# Side-chain changes in a minibinder against a CinA family protein

The target is a CinA family protein from Actinomycetes, or possibly one domain of it.

Target sequence: MGRAAAGVVHRLTERRESIATVESLTGGLLAATIVQIAGASAVYRGGLVVYATELKERLAGVPARLLAERGPVDADVAVALAEGGRGRCGADWGLATTGVAGPEPQDGKPVGLVYVAVAGPDGTEVRELHLDGGRDQIRGAAVTEALRLLTEHAQRSDAAEAAVGSGGRGSHAVE

Starting binder, 63 residues: DIAEELIAMFEEHGLEFEVLDIYEDPDTGTTILTLKVNGDIIIIIIDPDGDMIILVEPDDDDQ

Here is the predicted structure of the unmutated complex.
Amino acid sequence: MGRAAAGVVHRLTERRESIATVESLTGGLLAATIVQIAGASAVYRGGLVVYATELKERLAGVPARLLAERGPVDADVAVALAEGGRGRCGADWGLATTGVAGPEPQDGKPVGLVYVAVAGPDGTEVRELHLDGGRDQIRGAAVTEALRLLTEHAQRSDAAEAAVGSGGRGSHAVE
Amino acid sequence: DIAEELIAMFEEHGLEFEVLDIYEDPDTGTTILTLKVNGDIIIIIIDPDGDMIILVEPDDDDQ
């Protein structure tokens, strides 16, 4: 968790960009892990923990029809959570987690099914996870994977932008 | 209670923080948890169902 969070904070600091979080199963652990990093307050705009299905709509802006059709543990819901957090918190990045930490299955979904989603300037990406272990292990792994997804997504966006450049070819990729 | 469970979860994951205050509004059941983390103030507003709003305020010196 800590190394992944440091990578995110350092990258966003360099980009002068901000992040917000929207959590369900991770219960605030994602936010807490980010703010552990020195300087995190320069990039972290805040976050939400939304366990209740209706609060996913009211606070994070997830479409009510989507929640009714798919339930809260779903890839498209995770995408909507990330996008809603980004928009509602006025951040450059939204990072969301939803899934089943256990000990019991939820809404017909097995323990360890987790979706992490990142919404950034260049679009939104979601990843389906099948995590092992107990509740705390699943929560910790979900946090780590969400942070890794953001880093990988941002790295791909940086590479794509360097390749197209401002009318030129990546002639100014500086190392 | 929910604030204590949250603190326990953070401790179980090795997070370092100082609890500055825990206030429970008896009229609404809302809990306001105030933490200090790396010089920053983190305010977590927790409703009775466990949903939360997380706010970050940088800790300013007397400068």

The site on the target combines a helix carrying Leu29, Ala32, Val35 and Gln36, a turn around Ser41, a strand from Gly47 to Val50, and another helix at Asp136. The binder rests its first helix near target Leu29 and pairs its fourth strand with the target strand. Below, target residues are marked as such, and all others belong to the binder. All structures and outcomes here are model predictions, and none comes from an experiment.

## Step 1: Val37Met, Asp51Glu

The first variant has methionine in place of Val37, which contacts target Val35 and Gln36, and glutamate in place of Asp51, which hydrogen-bonds to the backbone of target Tyr51 and Ala52. The calculation favors the pair, which becomes the working design. Met37 meets target Ala32 and Gln36, while Glu51 keeps the backbone bonds. Longer reach may improve the fit, but neither change is isolated.

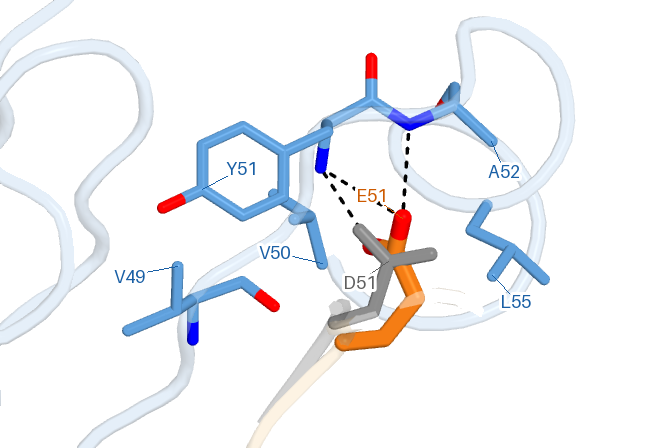
Glutamate in place of Asp51 near target Tyr51 and Ala52, with the old side chain gray, the new one orange and target residues blue. The close-ups each come from a single predicted structure, whose polar contacts are dashed; a bond that most other predictions lack is treated as absent in the text.

## Step 2: Leu15Lys, Met37Asn, Glu51Tyr

Lysine goes in place of Leu15 and asparagine in place of Met37, both against target Ala32 and Gln36, with tyrosine in place of the backbone-binding Glu51. The set is strongly disfavored, and no reliable binding pose emerges. Losing two nonpolar side chains and a carboxylate together may be too much.

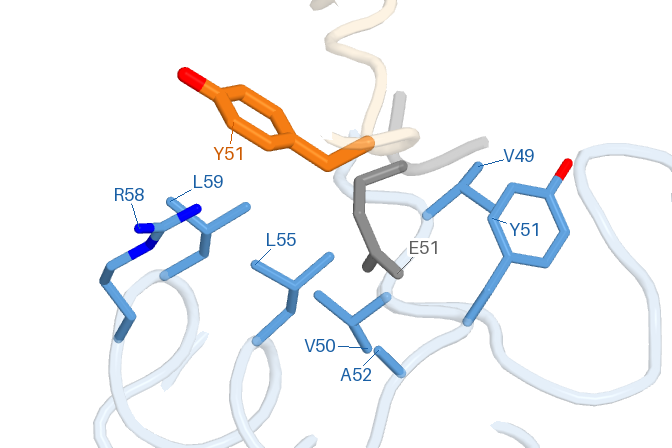
Tyrosine in place of Glu51 near target Tyr51, Ala52 and Leu55.

## Step 3: Leu15Phe, Asp40Asn, Met52Gln

This step puts phenylalanine in place of Leu15, beside target Ala32; asparagine in place of Asp40, bonded to target Ser41; and glutamine in place of Met52, paired with target Val49. It is computed to be highly unfavorable. All three gain contacts, yet the binder's helix loses its contacts with target Gly28 and Arg139 and its bond to target Asp136. The bulky Phe15 may displace that helix.

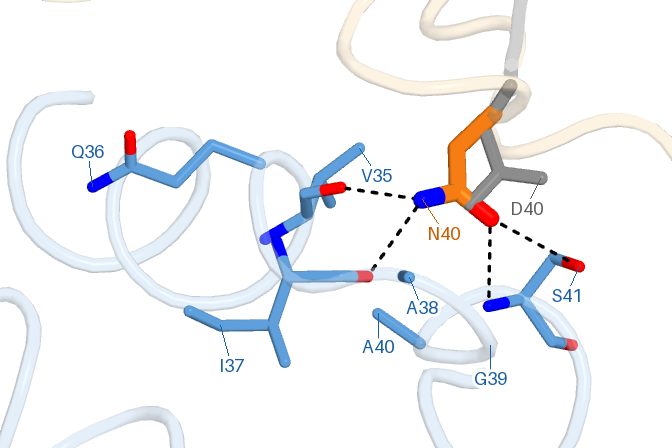
Asparagine in place of Asp40 near target Val35, Ile37 and Ser41.

## Step 4: Met9Leu, Phe10Pro

The binder's helix takes leucine in place of Met9 and proline in place of Phe10. Both old residues touch target Leu29, and Phe10 also covers target Gly28 and Ala32. The calculation strongly disfavors this variant and cannot place it with confidence. Proline probably disrupts the helix as well as removing the ring, though leucine's share is unknown.

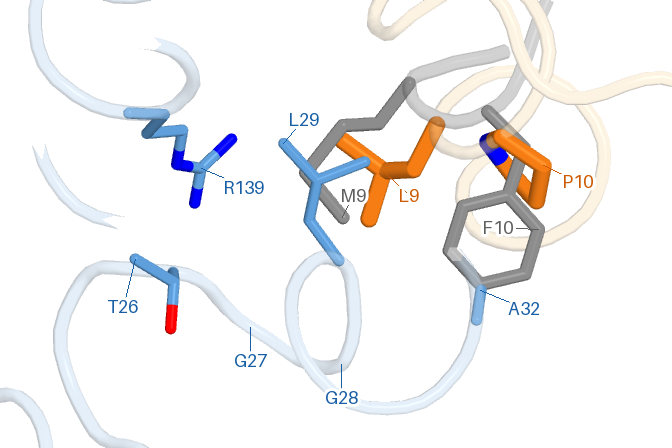
Leucine in place of Met9 and proline in place of Phe10, overlaid on the earlier pose near target Gly28, Leu29 and Ala32.

## Step 5: Glu16Leu, Met37Asp

Leucine stands in place of loop residue Glu16, whose backbone bonds to target Gln36, and aspartate in place of Met37, next to target Ala32. The computed result is about level, so the working design stays. Leu16 only grazes target Gln36, and Asp37 loses target Ala32. New packing by binder Leu15 and Phe17 may compensate.

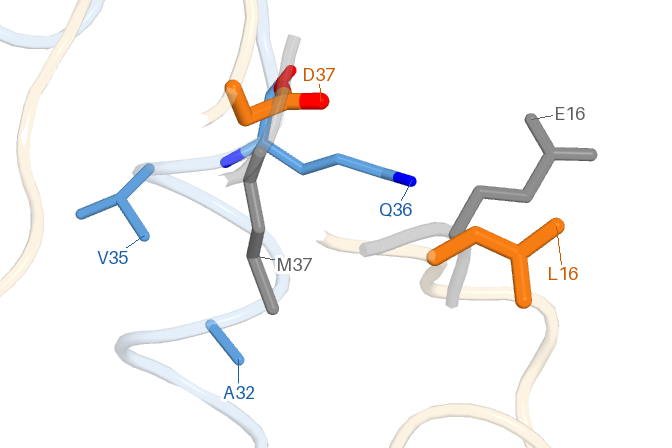
Aspartate in place of Met37 and leucine in place of Glu16 near target Ala32, Val35 and Gln36.

## Step 6: Asp40Ser, Glu51Asp

Serine goes in place of Asp40, the partner of target Ser41, and aspartate in place of Glu51, at the backbone of target Tyr51 and Ala52. The calculation shows no clear preference, and neither is kept. Asp51 makes the same bonds, while Ser40 hardly reaches the target, suggesting that Asp40's bonds are dispensable.

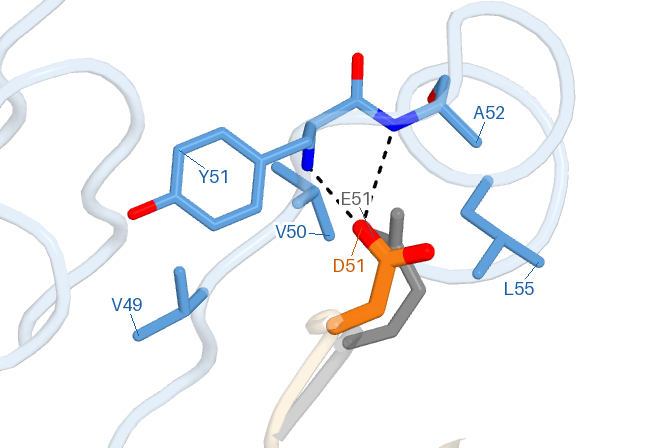
Aspartate in place of Glu51 near target Val50, Tyr51 and Ala52.

## Step 7: Asp40Gln, Gly50Met, Pro58Tyr

Glutamine in place of Asp40, at target Ser41, comes with methionine in place of Gly50 and tyrosine in place of Pro58, two fourth-strand residues that only skim the target. The combination is heavily disfavored. Its pose is uncertain, so contacts offer no explanation, but replacing both glycine and proline could alter the strand's shape.

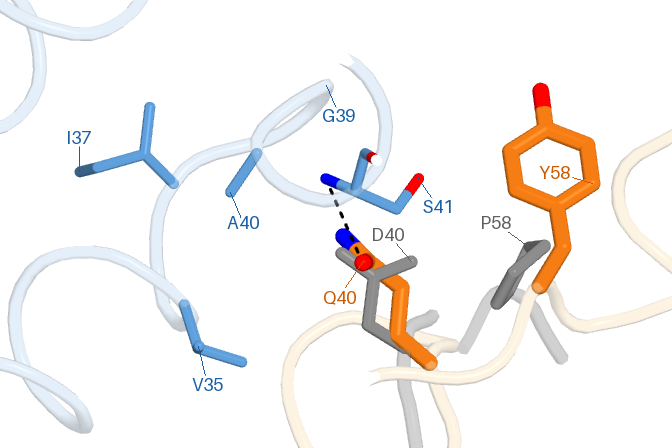
Glutamine in place of Asp40 and tyrosine in place of Pro58 near target Val35 and Ser41.

## Step 8: Glu16Arg, Met52Phe

Arginine is tried in place of Glu16, bonded to target Gln36, and phenylalanine in place of Met52, which lies against target Val49. These changes are computed to be very unfavorable, leaving no dependable pose. A rigid ring may crowd the strand pairing, although the charge reversal could also contribute.

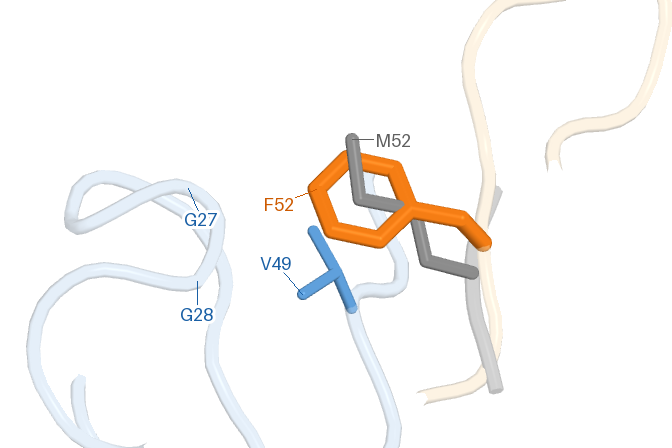
Phenylalanine in place of Met52 near target Gly27, Gly28 and Val49.

## Step 9: Glu12Asp, Glu51Leu

Aspartate goes in place of Glu12, near the like charge of target Asp136, and leucine in place of Glu51, bonded to target Tyr51 and Ala52. The calculation disfavors them by a wide margin. The like charges remain close, while Leu51 touches target Leu59 and makes neither bond. Losing an acceptor for those backbone amides is the likelier cause.

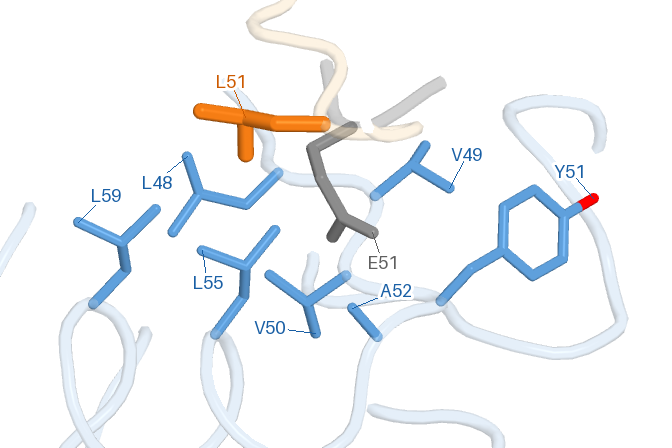
Leucine in place of Glu51 near target Tyr51, Ala52 and Leu59.

## Step 10: Asp40Trp, Glu51Val

Tryptophan in place of Asp40 and valine in place of Glu51 change the partners of target Ser41 and Tyr51, respectively. This variant is strongly disfavored, and its position on the target is unresolved. Valine's side chain cannot accept hydrogen bonds, and tryptophan may be too large for the target's turn.

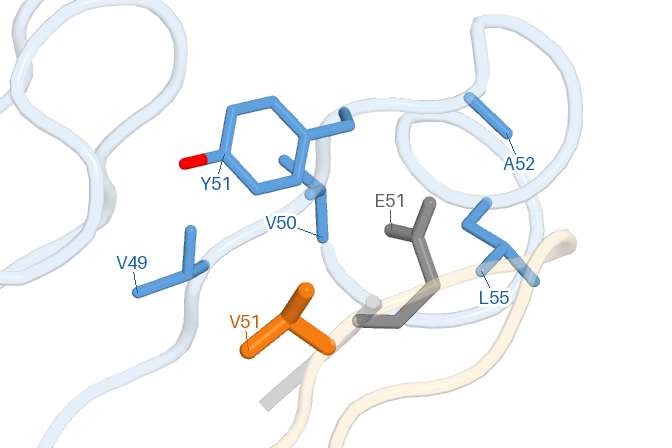
Valine in place of Glu51 near target Tyr51, Ala52 and Leu55.

## Step 11: His13Phe, Lys36Arg, Ile42Met

Phenylalanine goes in place of His13, which contacts target Met1, Leu29 and Asp136; arginine in place of Lys36, which has no stable contact; and methionine in place of Ile42, on target Val35. The calculation favors the set, and all three enter the working design. Phe13 gives up histidine's bond to the target Asp136 backbone but adds target Gly140. Met42 extends to target Ala31 and Ala32. Broader nonpolar packing is a plausible reason.

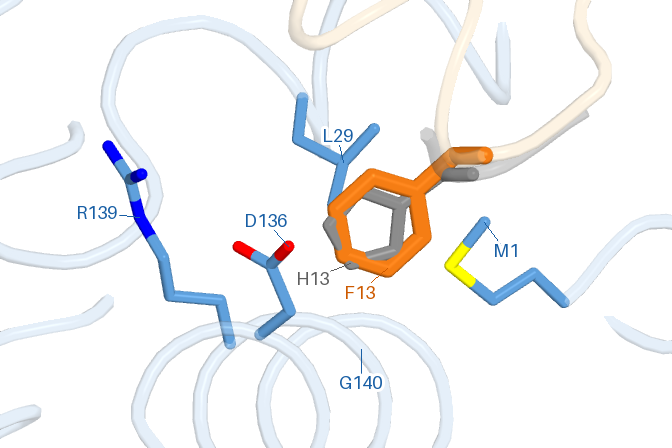
Phenylalanine in place of His13 near target Met1, Leu29, Asp136 and Gly140.

## Step 12: Phe17Leu, Glu51Asp, Glu57Arg

The changes are leucine in place of Phe17, which lacks a lasting contact; aspartate in place of the backbone-binding Glu51; and arginine in place of Glu57, which brushes target Ser41. They are computed to be roughly neutral and are not adopted. Asp51 retains the bond to target Tyr51, which may suffice, and the other two remain peripheral.

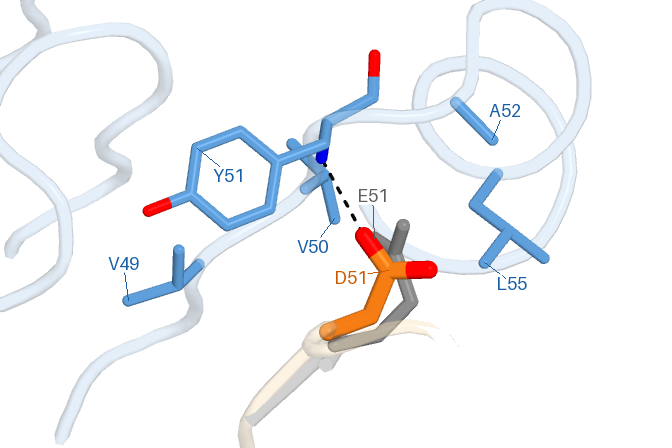
Aspartate in place of Glu51 near target Val50, Tyr51 and Leu55.

## Step 13: Phe13His, Met52Gln

Histidine returns in place of Phe13, by target Leu29 and Gly140, with glutamine in place of Met52, on target Val49. Neither favored nor disfavored, the pair is set aside. His13 regains its backbone bond, and Gln52 preserves the strand pairing while bonding to target Gly27. This hints that Phe13 alone does not explain step 11, although effects could cancel here.

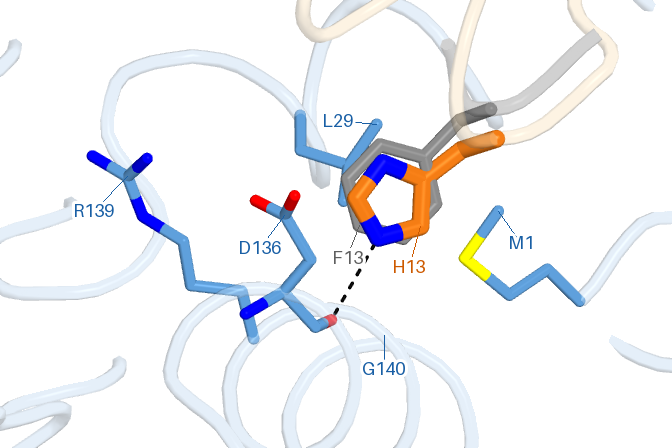
Histidine in place of Phe13 near target Met1, Leu29 and Asp136.

## Step 14: Phe10Asp, Glu51Gln

Aspartate goes in place of Phe10, over target Gly28 and Ala32, and glutamine in place of Glu51, at target Tyr51 and Ala52. The computed outcome is highly unfavorable, with no trustworthy pose. A charge on this nonpolar patch is probably costly, and a neutral amide may hold the target backbone less well.

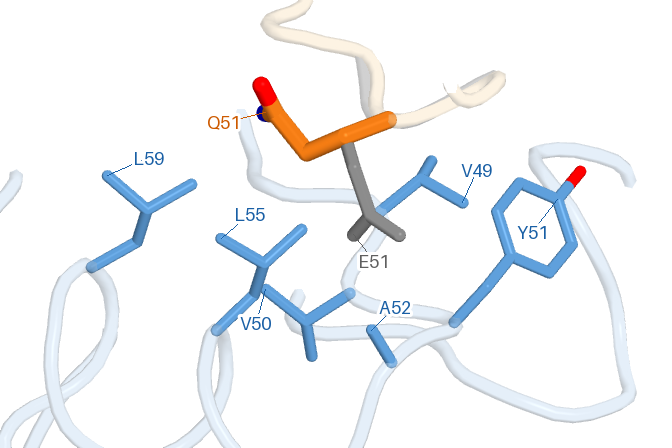
Glutamine in place of Glu51 near target Tyr51, Ala52 and Leu55.

## Step 15: Leu15Val, Asp40Leu

This variant has valine in place of Leu15, against target Ala32 and Gln36, and leucine in place of Asp40, bonded to target Ser41. It is disfavored by the calculation. Val15 keeps the same neighbors, Leu40 packs without hydrogen bonds, and binder Met42 loses target Ala31 and Ala32. Since Ser40 is tolerated, disturbed packing may matter more than the missing bonds.

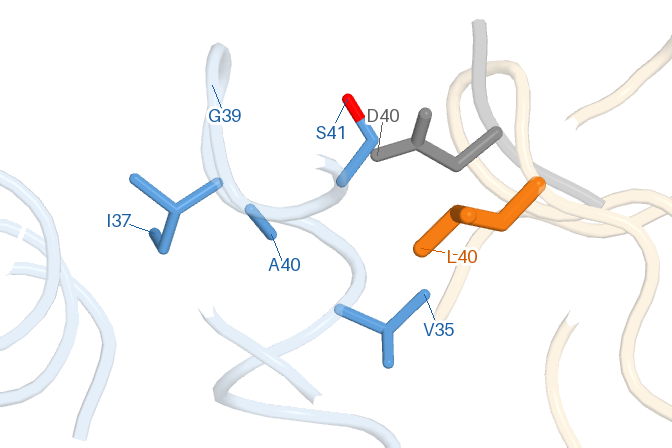
Leucine in place of Asp40 near target Val35 and Ser41.

## Step 16: Met37Glu, Asp40Glu

Glutamate goes in place of both Met37, now on target Ala32 and Val35, and Asp40, at target Ser41. The pair is computed to be unfavorable. Glu37 bonds to target Gln36 but leaves target Ala32, while Glu40 holds the side chain of target Ser41 without its backbone. Stripping water from two long acidic side chains may cost more than their bonds repay.

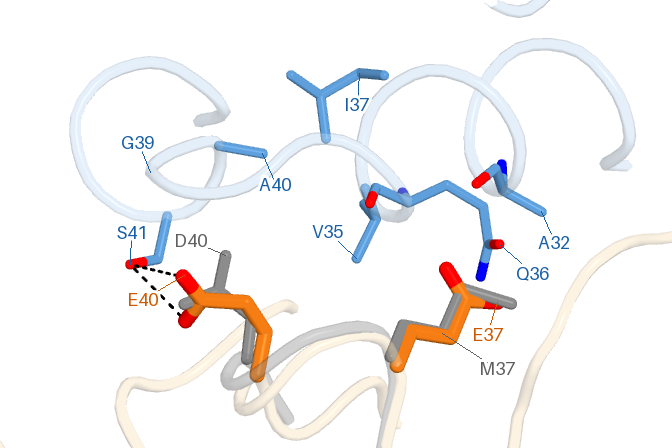
Glutamate in place of Asp40 and Met37 near target Val35, Gln36 and Ser41.

## Step 17: Asp1Ser, Asp40Asn

Serine in place of Asp1, which has no persistent target contact, accompanies asparagine in place of Asp40, at target Ser41. Favored by the calculation, both join the working design. Asn40 keeps the existing bonds and adds others to the backbone of target Val35 and Ile37, probably because its amide can donate to carbonyls as aspartate cannot. Ser1 may also contribute. The result suggests that the penalty in step 3 comes from Asn40's companions.

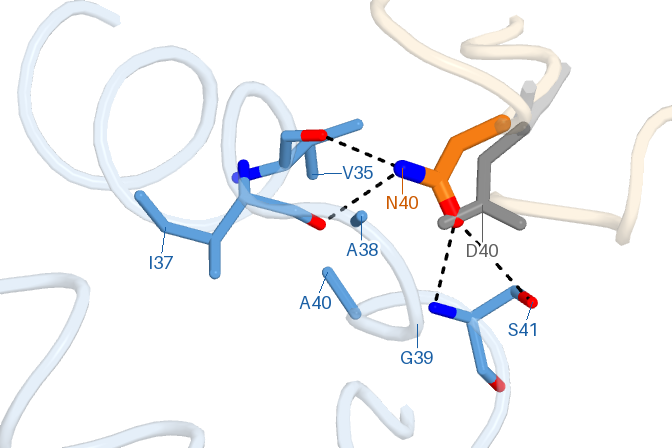
Asparagine in place of Asp40 near target Val35, Ile37 and Ser41.

## Step 18: Phe13Gln, Glu16Asp, Glu57Tyr

Glutamine goes in place of Phe13, by target Leu29; aspartate in place of Glu16, bonded to target Gln36; and tyrosine in place of Glu57, just reaching target Ser41. The calculation finds little difference, and the working design stands. Gln13 trades contact with target Gly140 for a bond to the target Asp136 backbone, apparently an even exchange. The other two keep their contacts.

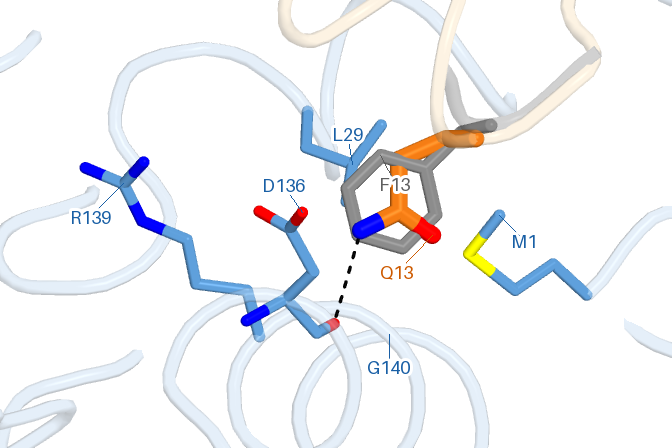
Glutamine in place of Phe13 near target Met1, Leu29 and Asp136.

## The final design and what this target wants

The best design overall comes from step 17: SIAEELIAMFEEFGLEFEVLDIYEDPDTGTTILTLRMNGNIMIIIIDPDGEMIILVEPDDDDQ

It carries Ser1, Phe13, Arg36, Met37, Asn40, Met42 and Glu51. The calculation strongly favors it over the start and predicts its interface with confidence.

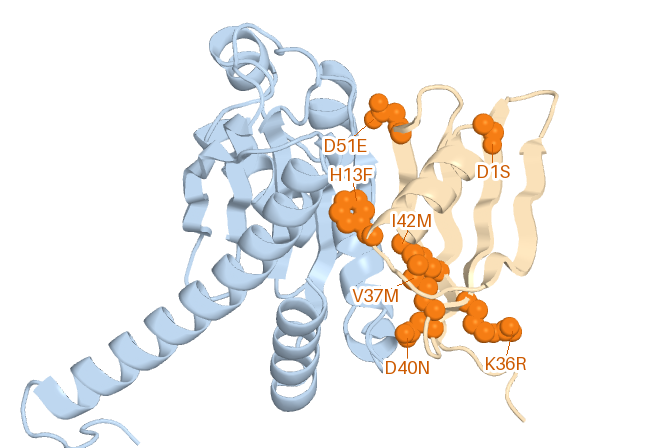
The final complex, with the target pale blue, the binder pale orange and side chains that differ from the start as orange spheres.

The predictions favor nonpolar cover for the target helix from Leu29 to Gln36, supplied by binder Met9, Phe10, Leu15, Met37 and Met42, though position 37 tolerates aspartate in one combination. Position 13 accepts phenylalanine, histidine or glutamine. Binder Met52 and Ile54 pair backbones with target Val49 and Gly47, and glutamine also serves at 52. For the target's exposed backbone, the predictions favor asparagine at binder position 40 and either glutamate or aspartate at 51.

Disfavored variants carry proline or aspartate at 10, substitutes for Leu15, side chains longer or more hydrophobic than asparagine at 40, uncharged residues at 51, or phenylalanine at 52. Each appears alongside other changes, so these cautions remain inferences.